The target is a putative short-chain dehydrogenase/reductase from Rhizoctonia solani AG-3.

Target sequence: MSVSYAITGANRGIVLRHEKFEFVNQLSANPNNIIFAFARNPGAATRLHDLRTQRKNIHIVKLDIRYLQELADAVKYVGSVTGDKLDWLINNAGYIEPSRFFVSPAEYPIEYLAKDMEITFETNVIGVSQTINCFLPLLRAGNHKRVICLSSGLGDEEFTKMCGFAPHTPYSISKYALNLAVLKYALALKEEGFIFLAISPGVVNTFEGPQRT

Starting minibinder sequence: DDDDANYYEIVVYFGSDGNSARAVVRNGSKVVLTAWAERFRDDDKRYARIRIYDGDDVVEDVILELDDNQPYDFHLLIILLALTVLELIEYLR

Every structure and every change in binding described here is computed, not measured.

The first variant is D2G/Y13V/R93E. In the starting binder, D2 hydrogen-bonds through its backbone to target K190, Y13 in the first strand rests against target F159, and R93 lies against target I195, near the like charge of target R146. With these substitutions introduced, predicted affinity holds steady. G2 keeps the backbone bond, V13 meets target V204 instead, and E93 only grazes target I195. Removing the charge repulsion brings no net benefit, though the three effects could offset one another. The starting design remains the current lead.

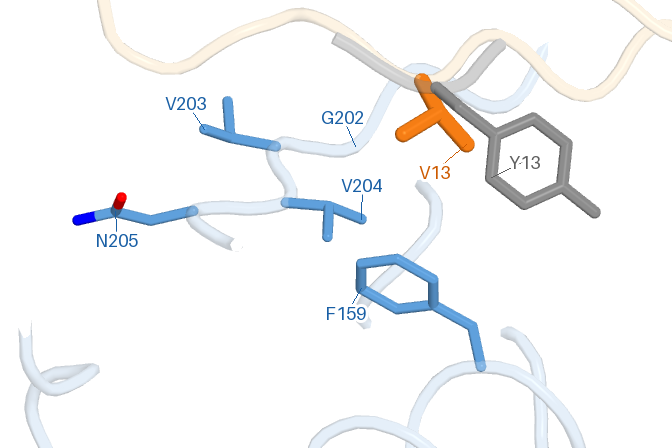
Y13V beside target F159 and V204, with the old side chain in gray, the new one in orange and target residues in blue. Each close-up shows one of several predicted models, with close polar atoms joined by dashes; the description keeps to bonds found in a majority of the models.

S16K replaces a loop serine that just brushes target N205. For this variant, computed binding is steady. The lysine lies along target N205, F207 and E208, forming a backbone hydrogen bond with F207 and a salt bridge with E208. The cost of ordering and desolvating a flexible lysine may cancel these gains, and it is not kept.

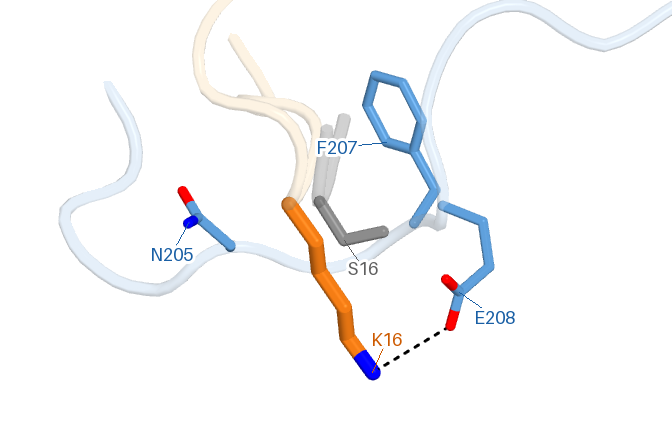
S16K with target N205, F207 and E208.

N69Y alters a loop residue with no lasting contact with the target. Relative to the current lead, it does essentially nothing to predicted binding. The tyrosine finds no partner either, which probably explains the indifference.

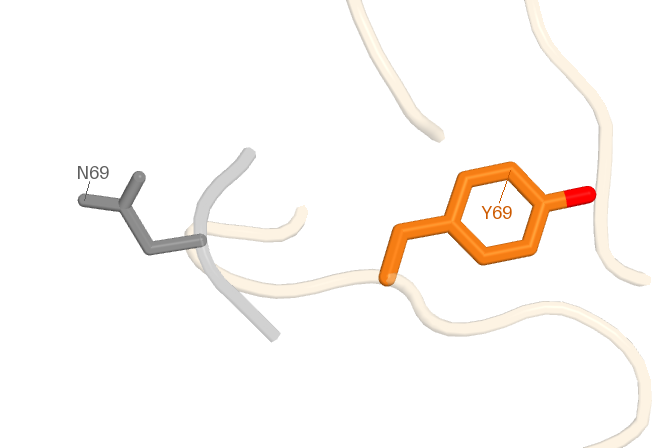
N69Y, with the old binder overlaid on the new pose and no target residue near enough to draw.

Y8F changes a first-strand residue that touches target I195 and pairs, backbone to backbone, with target F196 and A198. The variant is predicted to bind as before. Phenylalanine preserves all these interactions, suggesting that the hydroxyl is dispensable.

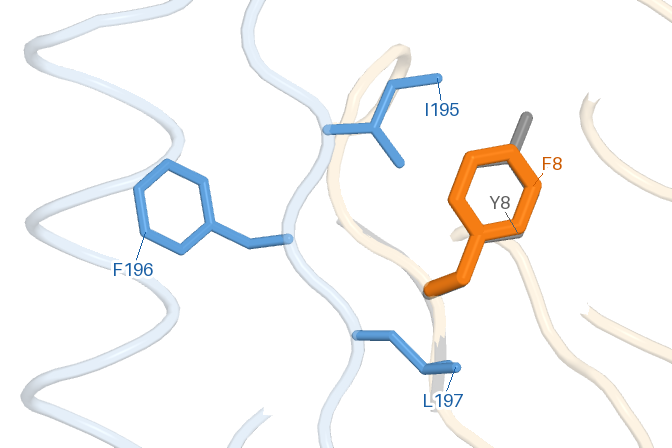
Y8F with target I195, F196 and L197.

D2E lengthens the loop residue whose backbone bonds to target K190. With it introduced, modelled affinity stays level. E2 loses that bond, while binder S16 gains contacts with target N205 and E208. The K190 bond appears either minor or easily compensated.

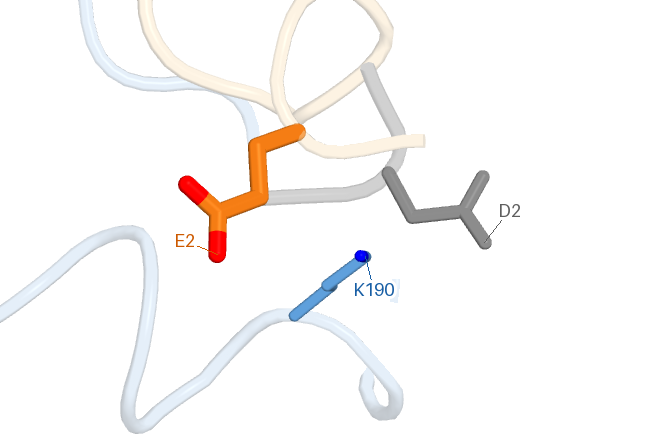
D2E with target K190.

Q70R replaces a loop glutamine in glancing contact with target E22 and R47. For this substitution, predicted binding is unchanged. The arginine settles on neither residue, so a nearby acid is evidently no guarantee of a salt bridge.

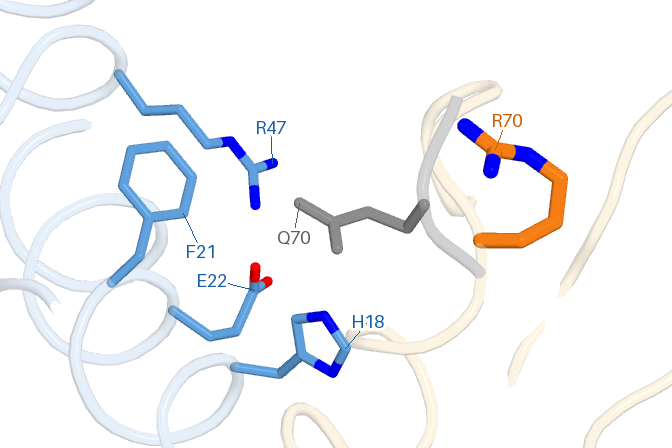
Q70R with target H18, F21, E22 and R47.

Y7T removes a first-strand ring that lies across target V182, L183, A186 and A198. Its effect is to reduce predicted binding, and the lead keeps its tyrosine. Threonine reaches only L183 and A186 of that patch, and neighboring binder N6 loses its hold on target A186 and K190. New contacts farther along the strand do not compensate. The likely reason is that a small polar side chain cannot cover so broad a hydrophobic surface.

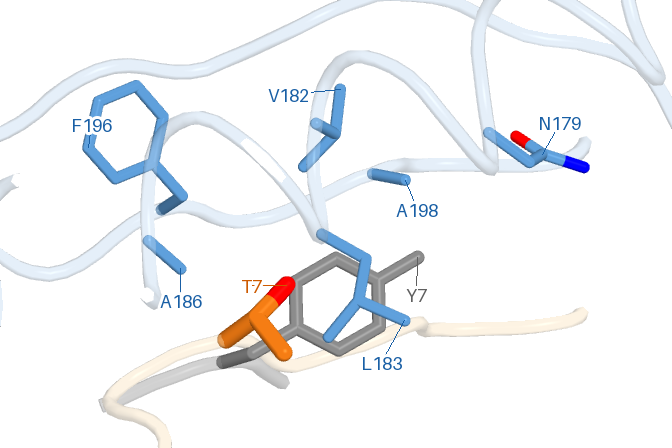
Y7T with target V182, L183, A186 and A198.

R51I falls in the fourth strand, where the arginine has no persistent partner on the target. The variant is expected to bind as readily as the lead. Isoleucine likewise makes no regular contact, consistent with a position outside the interface.

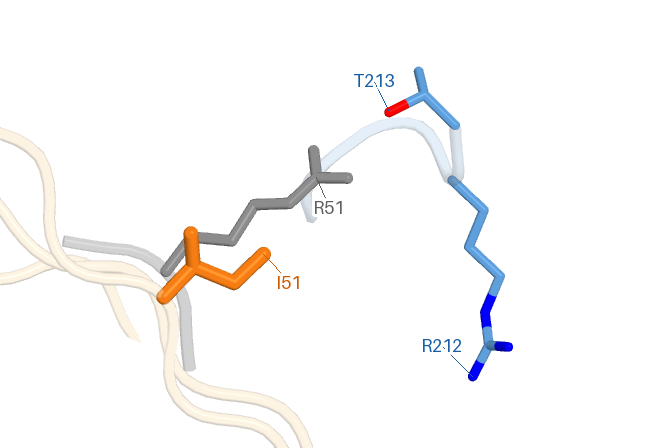
R51I with target R212 and T213.

R51Q puts a neutral polar residue in place of the same unengaged arginine. With it introduced, computed affinity again holds steady. Glutamine also stays clear of the target, which seems insensitive to whether this position is charged, hydrophobic or polar.

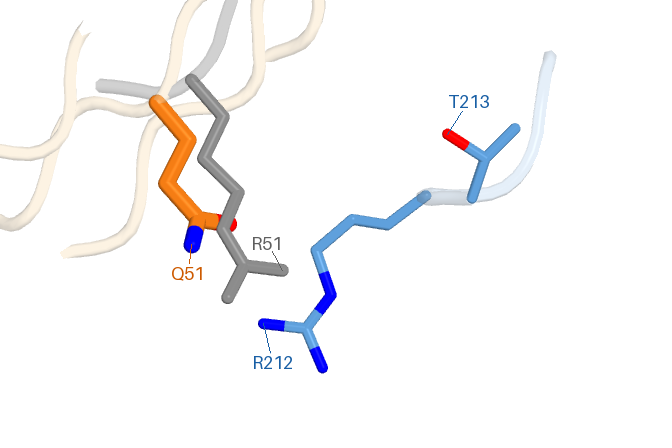
R51Q with target R212 and T213.

N6G/N19K/I79V changes two loops and the helix of the starting design. Binder N6 contacts target A186 and K190, hydrogen-bonds to the backbone of target A186 and F194, and pairs its own backbone with target F196. Binder N19 has no regular partner, while I79 sits against target E22 and F23. For this variant, predicted binding is higher, and it becomes the current lead.

G6 retains only the backbone bond to target F196, K19 remains unengaged, and V79 adds target Q26 to the earlier contacts. Elsewhere, binder V12, Y13 and L83 pick up target I199, M162 and F23, respectively. Smaller side chains may let the strand and helix seat more closely, but no single substitution can be credited.

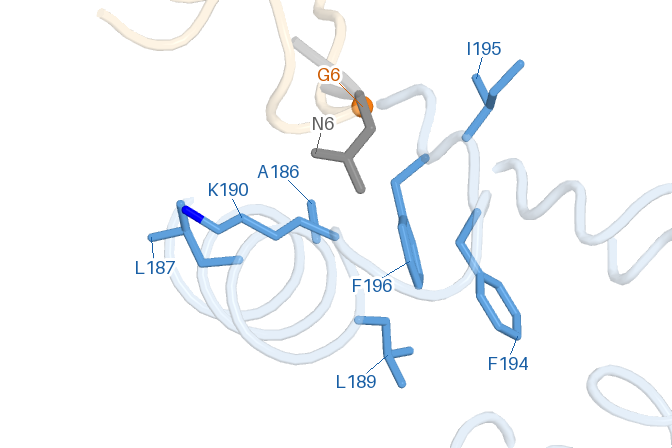
N6G with target A186, K190, F194 and F196.

H75S replaces a histidine at the start of the helix that touches and hydrogen-bonds to target E19. Relative to the current lead, it improves predicted binding and is carried forward. Serine nestles among target H18, E19 and E22 and bonds to the backbone of E19, while binder I78 now reaches target H18. A short hydroxyl side chain plausibly permits a closer approach than the imidazole ring while still supplying a hydrogen bond.

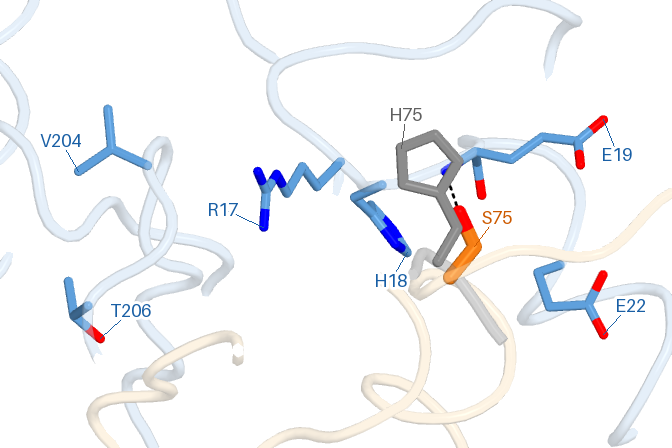
H75S with target R17, H18, E19 and E22.

Y7F removes the hydroxyl from a tyrosine that, in the current lead, bonds to the backbone of target N179 and covers target V182, L183 and A198. The variant is predicted to bind as before and is not adopted. Phenylalanine loses the hydrogen bond but keeps the hydrophobic contacts and adds target F196. Taken with Y7T, this suggests that the ring matters more than the hydroxyl.

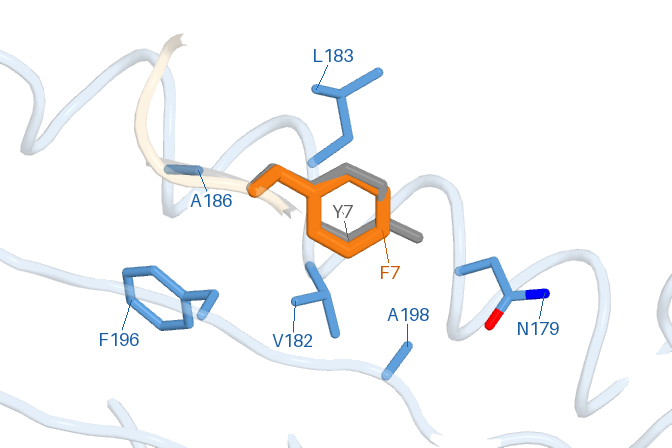
Y7F with target N179, V182, L183, F196 and A198.

E87D shortens a helix glutamate that forms a salt bridge with target R146. With it introduced, modelled affinity is about the same, and the lead stands. Aspartate maintains the bridge, so either length appears to be tolerated.

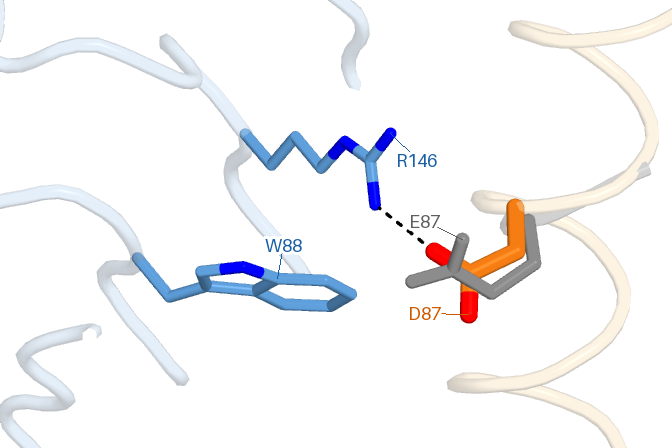
E87D with target W88 and R146.

E90A removes another helix glutamate, one turn along, which both rests against target R146 and forms a salt bridge with it. For this substitution, predicted binding is higher, and the variant becomes the current lead. Alanine only skims target R146 and I195, while binder E87 gains contact with target W88 and binder R26 forms a salt bridge with target E158. The local contacts alone do not explain the gain. Alanine may stabilize the helix or allow a small repositioning worth more than the lost ion pair.

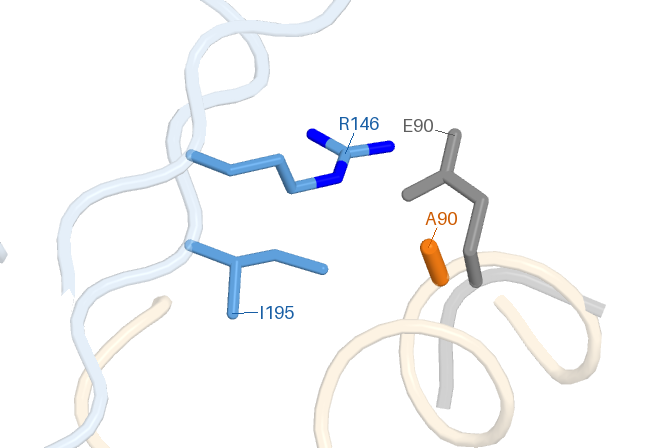
E90A with target R146 and I195.

G18S adds a side chain to a loop position that does not engage the target. It does essentially nothing to computed binding and is left out. Serine makes no sustained contact either, so its hydroxyl presumably has little to offer.

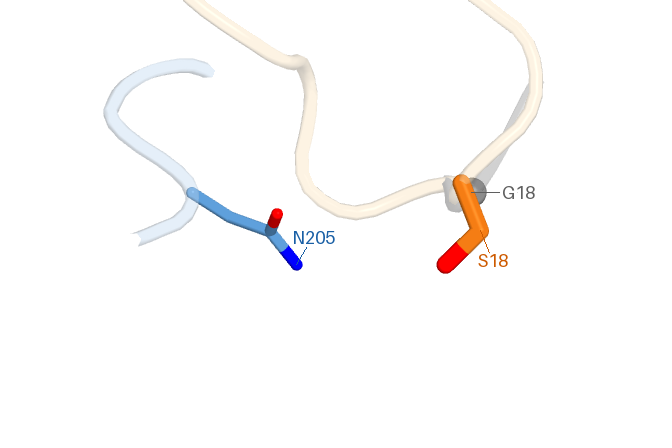
G18S with target N205.

S16K returns on the current lead, where the serine already shares a backbone hydrogen bond with target F207. The variant is predicted to bind no more or less readily. Lysine keeps that bond, again lies along target N205, F207 and E208, and forms the salt bridge with E208, while binder Y13 loses target T206. In both backgrounds, the added contacts seem only to cover their costs.

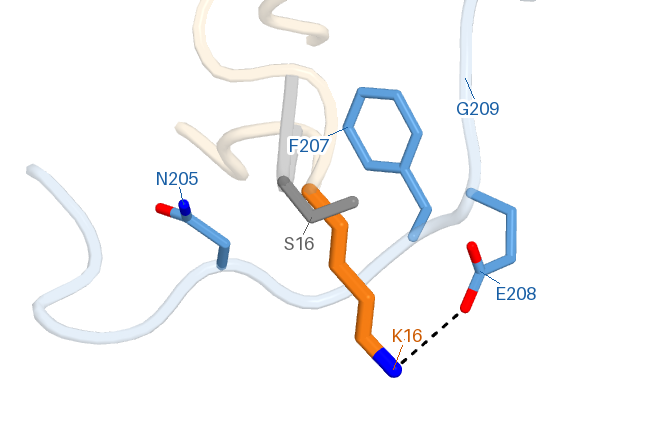
S16K with target N205, F207, E208 and G209.

The best design overall carries N6G/N19K/H75S/I79V/E90A and is predicted to bind far better than the starting design, with a confidently modelled interface.

Final sequence: DDDDAGYYEIVVYFGSDGKSARAVVRNGSKVVLTAWAERFRDDDKRYARIRIYDGDDVVEDVILELDDNQPYDFSLLIVLLALTVLELIAYLR

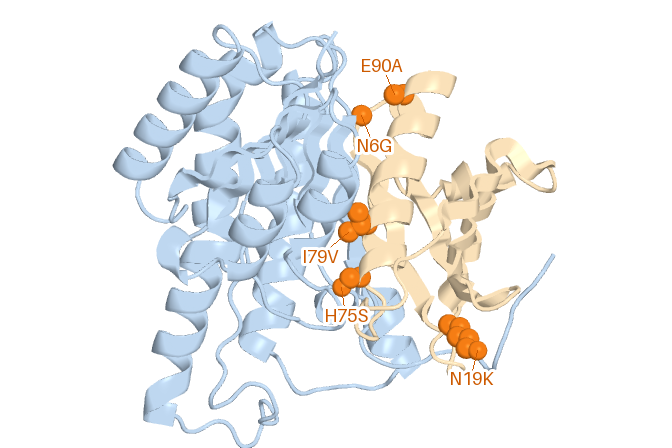
The final complex, with the target in pale blue, the binder in pale orange and side chains that differ from the start as orange spheres.

The predictions favor a binder that pairs one strand with the target's sheet and lays a helix alongside. Binder positions 6, 8, 10 and 12 supply backbone hydrogen bonds to target F196, A198, S200 and G202. Position 7 is best served by a large ring, tyrosine or phenylalanine, over target V182, L183 and A198, and either ring also suits position 8. Binder Y13 and F14 extend the contact toward target F159, M162 and P201. On the helix, hydrophobic I78, V79, A82, L83 and L86 cover a surface that includes target F23, L27, W88, I148, L197 and I199, although of these only position 79 is varied.

Around this core, the models favor small residues: serine at binder position 75 against the backbone of target E19, alanine at 90 near target R146, and glycine at 6 with valine at 79, a pair supported only in combination with N19K. They disfavor trading the ring at position 7 for a small polar side chain, and they give no clear reward for an extra salt bridge from position 16 or for the substitutions tried at peripheral binder positions 2, 18, 51, 69 and 70.